Nanobody substitutions at the surface of a bacterial aldolase

The target is a bacterial bifunctional 4-hydroxy-2-oxoglutarate aldolase/2-dehydro-3-deoxy-phosphogluconate aldolase. The site consists mostly of loops and helices, where small alanines lie among polar and charged side chains.

Target sequence: MSKADILHRLRAQKVIALIRADNADNLVGCARALQAGGLGAIELTMTTPGAIEMCAKVSKELPDVLLGLGTVLDAETCKRGLAAGAKFIVTPAVRPEVIKVCNEAGVPILSGALTPTEAWTAHECGADVIKIFPAEFFGPAYIKSLKAPFPKLEFLPTGGVTPETVGDFLKAGAFATAAGSALVAPAALKSGDWAAITARAKQFVEAAAKV

Starting nanobody, 126 residues: QVQLQESGGGLVMTGGSLRLSCAVSGRTLSTFDGAWFRQAPGKEREFVSGMLASDGFTYSADSVKDRFTISRDKTKNTVYLQMNSLKPEDTAVYYCAAYLSDPDTDFSDEDEADYWGQGTQVTVSS

Structure prediction before any mutation:
């Protein structure tokens, strides 16, 4: 799958599920539940215990799920994540060494930033998408404001993304959105309540389709 | 100052119902994720039910999900827990908790709660 194909699929998904699990046992079930609800793009955070091993497991068991690795801070972790089958990489801040590894591997890199200078720096380093975090304090208007001087940059707002807000972020010109606990409630994940996760994913898909 | 005040506890027979109230003062309810926890004698405090500020999405613990319903009234700035089909195992002190909303808030994690009420006793008799 080419870098362009992955980026196209991420944009078409409109909602990327941001997952921080307490343990590995339920992550495959969560991915299946999200996929059953229409969401096939997942960012697994490195704050998850055993995240690299989990990435390898999900990549084998659910090859149709577009699984990326987030909270990647250094080149070594990035290389391990790519070797484990990660389809895209997300950083919480501008990390030139991580961006370089992704560019050389031909894998999408979604670089964290907040300010115009940080967004431009990430772009100059070779980032494909600029993850805006935390987006909820500024709202969709901030994405629109950043697009004005930077119309060619692609933004991924993270924070404050719900069925009530996802449409506004997309209308403001976002590449896609990322949703965390508002999409996958930690209590549902811990208890293995897959039906609840599937139902919530459907709500996000329906809300995003109305754009 | 944000303050939470629970009310509505008491003694009820098995199979009965109670509605707990949590009055919020100092800030509007729409700025908080809300949750109910309970602590039975000799046990650790456990999650009962929670609600997102953003769209009112609710999630409840498996042990109560078909019997208890969290809700809110924004005009009264109050969170409710409707408890039906009560069992002796539901006997506990019930606590209201509030969380400043953010994308990573886990309203089932008591350590993330920003504000707590004093608790109200619920006793279910055989």
């Amino acid at each position: 799958m080419s870098k362009a194909d992955i980026l196209h699929r991420l944009r078409a998904q409109k909602v990327i599920a941001l997952i921080r699990a307490d343990n590995a046992d339920n992550l495959v079930g969560c991915a299946r539940a999200l996929q059953a609800g229409g969401l096939g793009a997942i960012e697994l955070t490195m704050t998850t215990p055993g995240a690299i091993e989990m990435c390898a497991k999900v990549s084998k068991e659910l090859p149709d799920v577009l699984l990326g690795l987030g909270t990647v801070l250094d080149a070594e972790t990035c290389k391990r994540g790519l070797a484990a089958g990660a389809k895209f990489i997300v950083t919480p801040a501008v990390r030139p060494e991580v961006i370089k590894v992704c560019n050389e591997a031909g894998v999408p890199i979604l670089s964290g930033a907040l300010t115009p200078t940080e967004a431009w720096t990430a772009h100059e380093c070779g980032a494909d998408v600029i993850k805006i975090f935390p987006a909820e304090f500024f709202g969709p208007a901030y994405i629109k404001s950043l697009k004005a001087p930077f119309p060619k940059l692609e933004f991924l707002p993270t924070g404050g993304v719900t069925p009530e807000t996802v449409g506004d972020f997309l209308k403001a010109g976002a590449f896609a959105t990322a949703a965390g606990s508002a999409l996958v409630a930690p209590a549902a994940l811990k208890s293995g309540d897959w039906a609840a996760i599937t139902a919530r994913a459907k709500q996000f898909v329906e809300a995003a389709a109305k754009v | 100052q944000v303050q939470l005040q629970e009310s509505g506890g008491g003694l009820v027979m098995t199979g009965g119902s109670l509605r707990l109230s949590c009055a919020v003062s100092g800030r509007t309810l729409s700025t908080f994720d809300g949750a109910w926890f309970r602590q039975a004698p000799g046990k650790e405090r456990e999650f009962v039910s929670g609600m997102l500020a953003s769209d009112g999405f609710t999630y409840s613990a498996d042990s109560v999900k078909d019997r208890f319903t969290i809700s809110r009234d924004k005009t009264k700035n109050t969170v409710y827990l409707q408890m039906n089909s009560l069992k002796p195992e539901d006997t506990a002190v019930y606590y209201c908790a509030a969380y400043l909303s953010d994308p990573d808030t886990d309203f089932s994690d008591e350590d993330e709660a920003d504000y707590w009420g004093q608790g109200t006793q619920v006793t279910v008799s055989s």

Numbering runs sequentially along each chain. At the start, the binder's CDR2 loop lies against target Glu164, Ala187, Asp193 and Arg200, while CDR3 reaches target Phe133, Ser181 and Lys190. All structures and outcomes here come from computer prediction, not measurement. Each trial alters the current lead, the best design so far.

Trial 1. Does the F57T variant gain or lose affinity? Prediction: It loses a great deal. In CDR2, Phe57 rests against target Arg200. Threonine is probably too small to replace that flat surface, although the variant has no reliable pose to inspect.

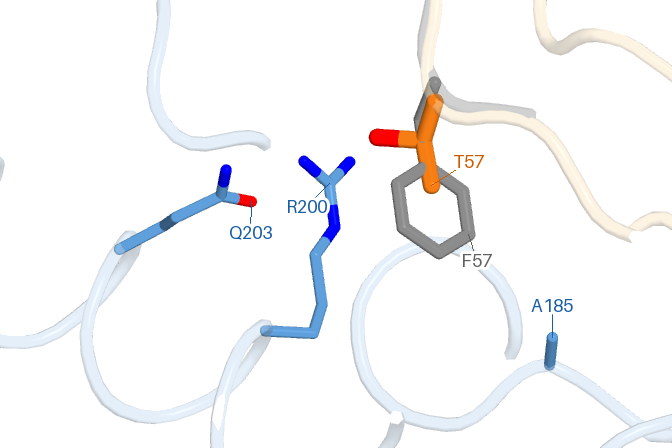
F57T overlaid on the earlier pose near target Ala185, Arg200 and Gln203, with the old side chain gray, the new one orange and target residues blue. Each close-up shows one of several predicted models, with close polar atoms joined by dashes; a bond that most other predictions lack is treated as absent in the text.

Trial 2. What happens when the binder carries P103Q/D106L? Prediction: Binding probably deteriorates sharply. In CDR3, Pro103 touches target Phe133, Glu136 and Gly159 and hydrogen-bonds through its backbone to Ser181. Binder Asp106 meets target Pro186 and forms a salt bridge with Lys190. The variant cannot be placed with confidence, and either lost rigidity or lost charge could be responsible.

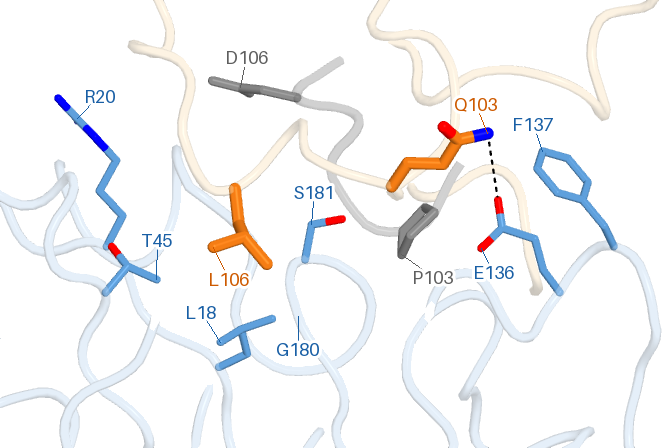
P103Q/D106L near target Leu18, Arg20, Glu136 and Ser181.

Trial 3. Relative to the current lead, is S108Y a tighter or looser binder? Prediction: Much looser. Ser108 in CDR3 sits against target Ala187. Tyrosine may crowd this close approach, but its placement is uncertain.

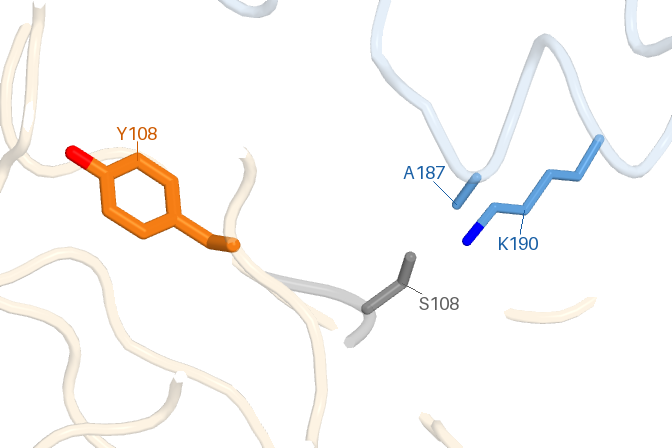
S108Y overlaid on the earlier pose beside target Ala187 and Lys190.

Trial 4. Can I order F32Q/T105Y without worrying about losing binding? Prediction: No, binding likely drops. Position 32 in CDR1 has no lasting target contact before or after. In CDR3, Thr105 makes a backbone hydrogen bond to target Ser181, which tyrosine only grazes. That loss may matter despite a new contact between binder Phe47 and target Ala187, though neither substitution is tested alone.

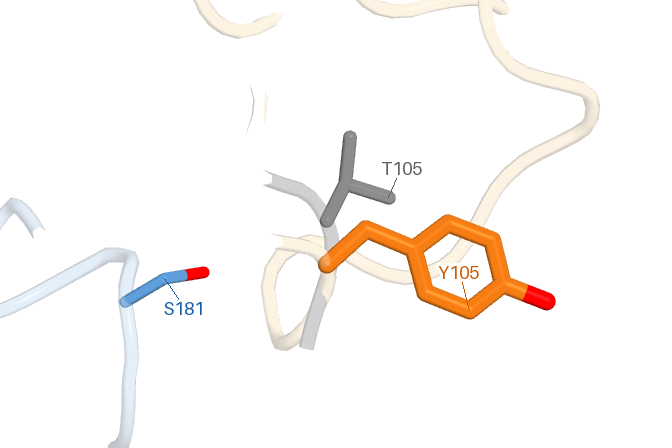
T105Y beside target Ser181.

Trial 5. Assume F57D/P103Y is introduced. Is binding expected to drop? Prediction: Yes, steeply. The binder gives up both the aromatic ring against target Arg200 and the proline against target Phe133, and no dependable pose emerges. Aspartate could in principle pair with arginine, but that does not rescue this combination.

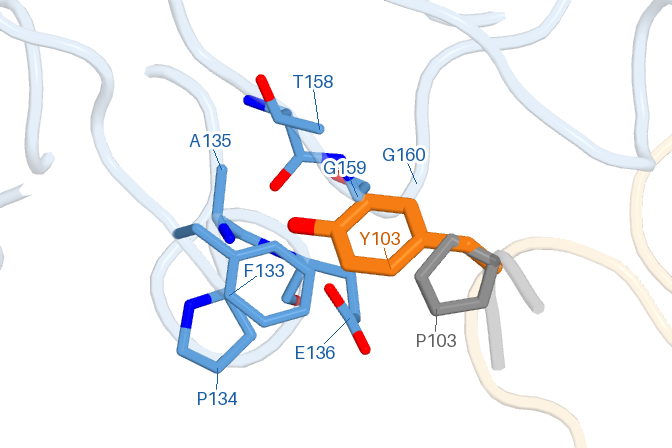
P103Y overlaid on the earlier pose near target Phe133, Glu136 and Gly159.

Trial 6. Does S54Y/D55W gain or lose affinity? Prediction: It loses heavily. In CDR2, Ser54 skims target Thr162 and Glu164, while binder Asp55 touches target Glu164 and forms a salt bridge with Arg200. The new contacts are unresolved, but these bulky rings remove a charge and may overfill the space.

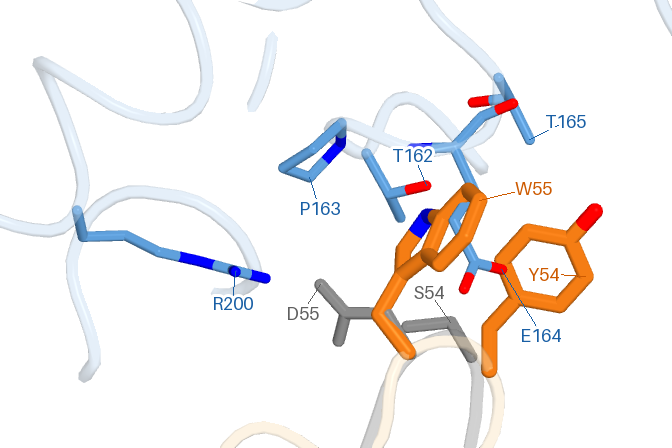
S54Y/D55W overlaid on the earlier pose near target Thr162, Glu164 and Arg200.

Trial 7. What happens when the binder carries A53G/F57W? Prediction: Binding probably improves. In CDR2, Trp57 keeps phenylalanine's contact with target Arg200 and also reaches Ala185. Binder position 53 makes no steady contact either way, and Pro103 loses its packing against target Gly159. The broader ring plausibly covers the site better. Both substitutions enter the current lead.

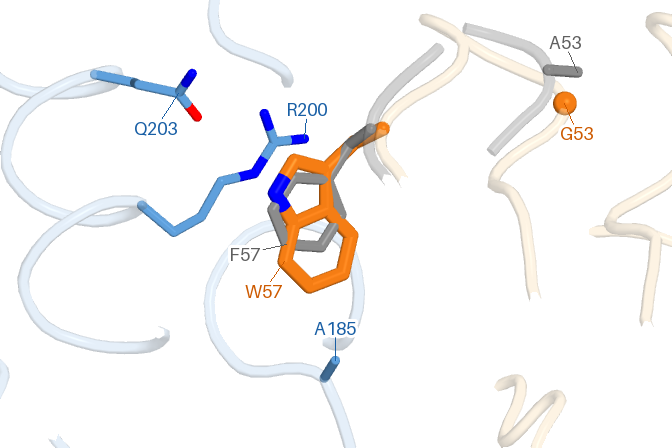
A53G/F57W with target Ala185, Arg200 and Gln203.

Trial 8. Is D55N/T105P tighter or looser than the current lead? Prediction: Much looser. Asparagine lacks the charge that pairs binder Asp55 with target Arg200. Binder Thr105 now only brushes target Ser181 and Pro186, yet proline could distort its loop. Without a trustworthy pose, both explanations remain open.

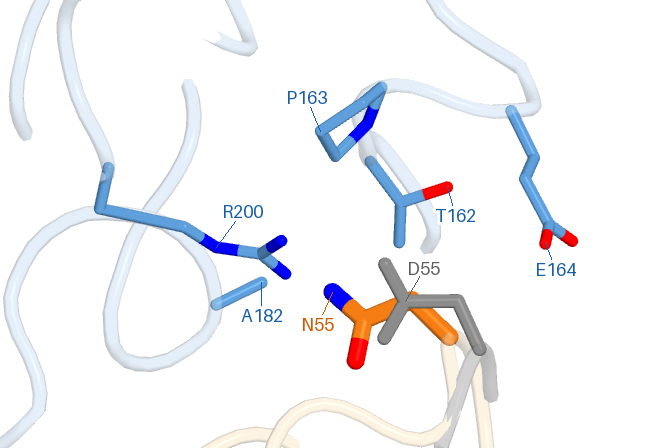
D55N overlaid on the earlier pose near target Thr162, Glu164 and Arg200.

Trial 9. Can I order D102G/E110P without losing binding? Prediction: Yes, binding should improve. In CDR3, Asp102 hardly reaches target Ser181, whereas glycine makes a backbone hydrogen bond to it. Binder position 110 has no persistent contact in either form. Glycine's flexibility, proline's stiffness or the reduced negative charge may help. Both substitutions are carried forward.

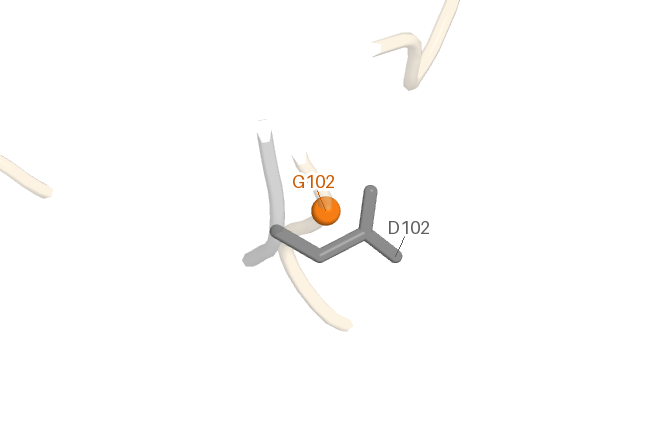
D102G, with no target residue close enough to draw.

Trial 10. Assume W57F is introduced. Is binding expected to drop? Prediction: Yes, it drops. Binder Phe57 still lies against target Arg200 but no longer reaches Ala185, and binder Ser108 loses a hydrogen bond to target Lys190. Because binder Gly53 stays, this reversal supports a contribution from tryptophan itself.

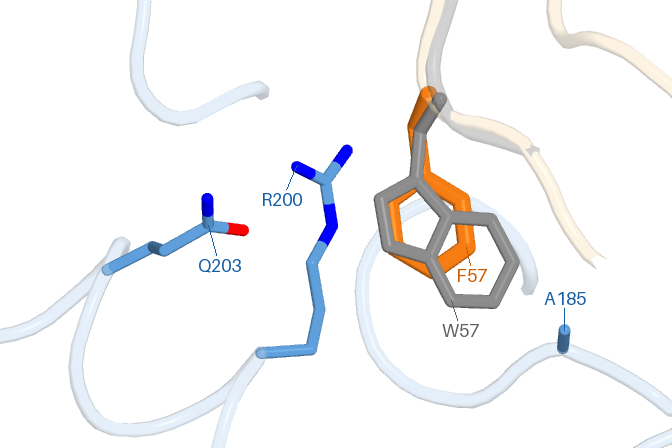
W57F near target Ala185, Arg200 and Gln203.

Trial 11. Does Y59L gain or lose affinity? Prediction: It loses affinity. Tyr59 in CDR2 nestles against target Ala187, Ala188, Asp193 and Ala196 and hydrogen-bonds to Ser191 and Asp193. Leucine retains only the Ala187 and Ala188 contacts, suggesting that tyrosine's reach and hydroxyl matter. Elsewhere, binder Phe107 meets target Ala187, and binder Pro103 leaves target Phe133.

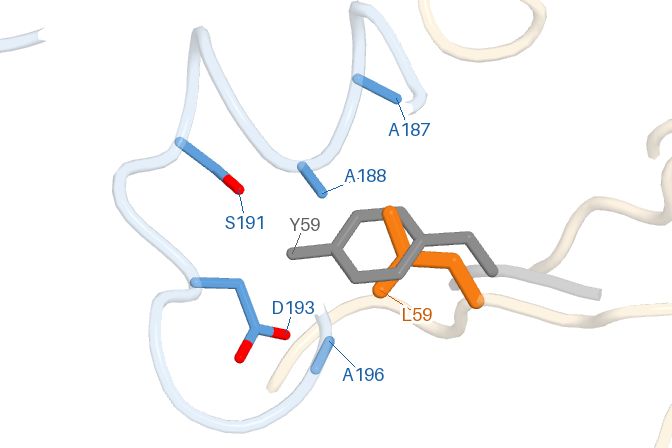
Y59L among target Ala187, Ala188, Ser191, Asp193 and Ala196.

Trial 12. What happens when the binder carries D104L? Prediction: Binding probably improves. Asp104 in CDR3 only skims target Arg20, Ser181 and Pro186. Leucine settles against target Leu18 and Arg20, whose hydrocarbon portions likely suit a nonpolar partner. The backbones of binder Leu104 and Thr105 now hydrogen-bond to target Ser181, while binder Gly102 lets go. The substitution joins the current lead.

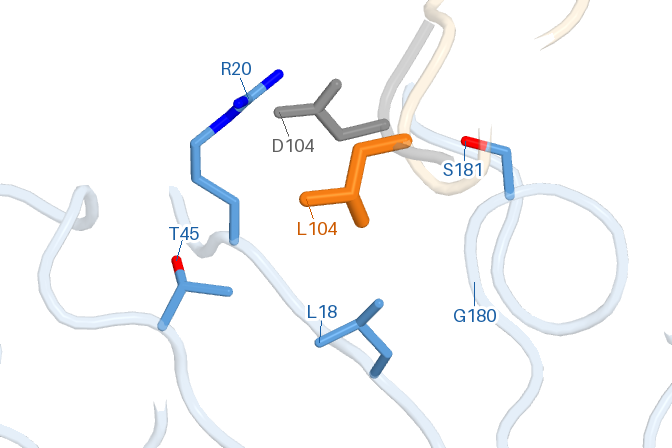
D104L near target Leu18, Arg20 and Ser181.

Trial 13. Is Y59D tighter or looser than the current lead? Prediction: Much looser. The binder loses the ring covering the target's alanines and the hydroxyl near target Ser191 and Asp193. Repulsion from Asp193 may add to the cost, though no reliable pose confirms this.

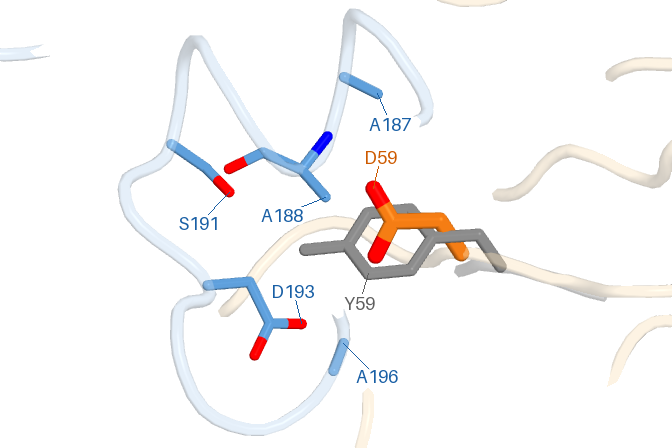
Y59D near target Ala187, Ser191 and Asp193.

Trial 14. Can I order P103A/D106E without losing binding? Prediction: No, binding likely drops sharply. Binder Ala103 keeps the backbone-to-backbone bond with target Ser181 but loses proline's other hydrogen bonding there, and binder Leu104 loses its bond too. Binder Glu106 still touches target Pro186 but misses the Lys190 salt bridge, perhaps because it is too long. Either substitution could be responsible.

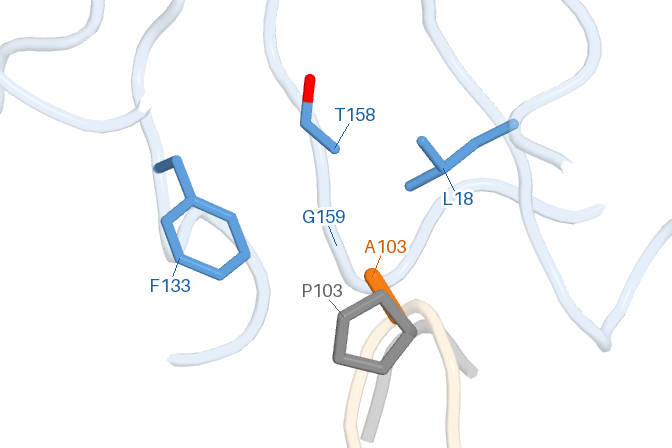
P103A near target Leu18, Phe133 and Gly159.

Trial 15. Assume Y59V/E112T is introduced. Is binding expected to drop? Prediction: Yes, it falls. Binder Val59, like leucine, keeps only target Ala187 and Ala188 as partners. In CDR3, Thr112 gives up glutamate's faint contact with target Arg20. Among other shifts, binder Leu104 loses its bond to target Ser181. The earlier tyrosine replacements make Y59V a plausible cause, though it is not isolated here.

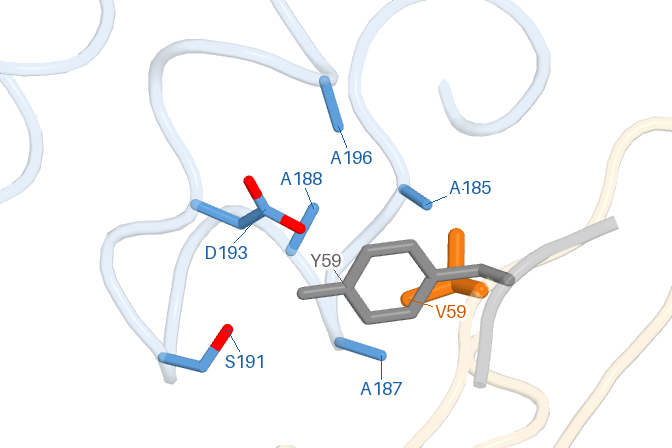
Y59V near target Ala187, Ala188, Ser191 and Asp193.

Trial 16. Does D55N alone gain or lose affinity? Prediction: It loses a great deal. Binder Asn55 hydrogen-bonds to target Glu164 but gives up the Thr162 contact and Arg200 salt bridge. The backbone bond from binder Leu104 also moves from target Ser181 to Arg20. Since asparagine is about aspartate's size, the missing charge is the likeliest cause.

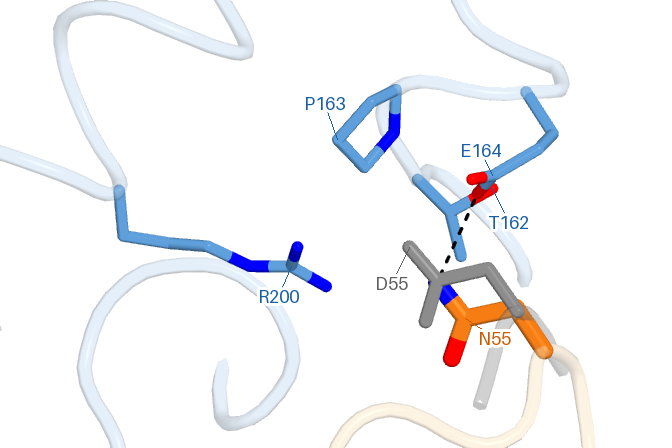
D55N near target Thr162, Glu164 and Arg200.

Trial 17. What happens when the binder carries T31Y/S108W? Prediction: Binding probably deteriorates sharply. Position 31 in CDR1 makes no steady contact either way. Binder Ser108 touches target Ala187 and hydrogen-bonds to Lys190; tryptophan loses that bond while spreading over target Ala185, Pro186 and Ala187. Binder Pro103 and Leu104 lose some of the loop's bonding to target Ser181, suggesting that the bulk displaces CDR3.

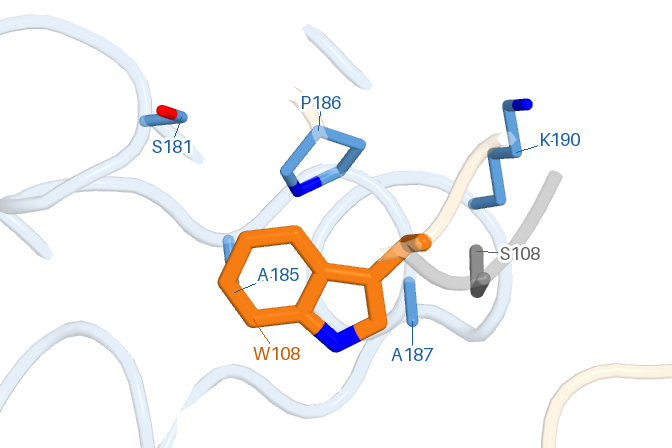
S108W near target Ser181, Ala185, Pro186, Ala187 and Lys190.

The best design overall carries A53G/F57W/D102G/D104L/E110P. It has a confidently modelled interface and is predicted to bind far better than the starting nanobody.

Final sequence: QVQLQESGGGLVMTGGSLRLSCAVSGRTLSTFDGAWFRQAPGKEREFVSGMLGSDGWTYSADSVKDRFTISRDKTKNTVYLQMNSLKPEDTAVYYCAAYLSGPLTDFSDPDEADYWGQGTQVTVSS

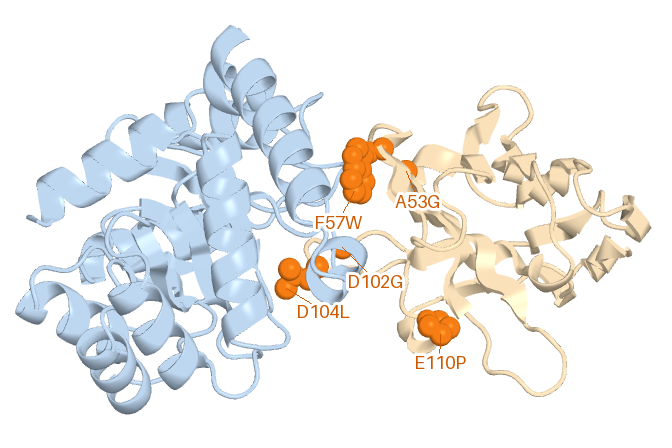
The final complex, with the target pale blue, the binder pale orange and side chains that differ from the start as orange spheres.

In CDR2, the predictions favor aspartate at 55 to pair with target Arg200, tryptophan at 57 to span target Arg200 and Ala185, and tyrosine at 59 to cover the alanine patch while bonding to target Ser191 and Asp193.

In CDR3, they favor nonpolar leucine at 104 against target Leu18 and Arg20, a backbone at 103 to 105 that can bond to target Ser181, and small, polar serine at 108. Binder Pro103 and Asp106, the partner of target Lys190, appear worth keeping, although they were changed only in pairs, as were binder positions 53, 102 and 110. The predictions argue against neutralizing binder position 55, shrinking 57, putting an aliphatic or acidic side chain at 59, or adding a bulky ring at 108.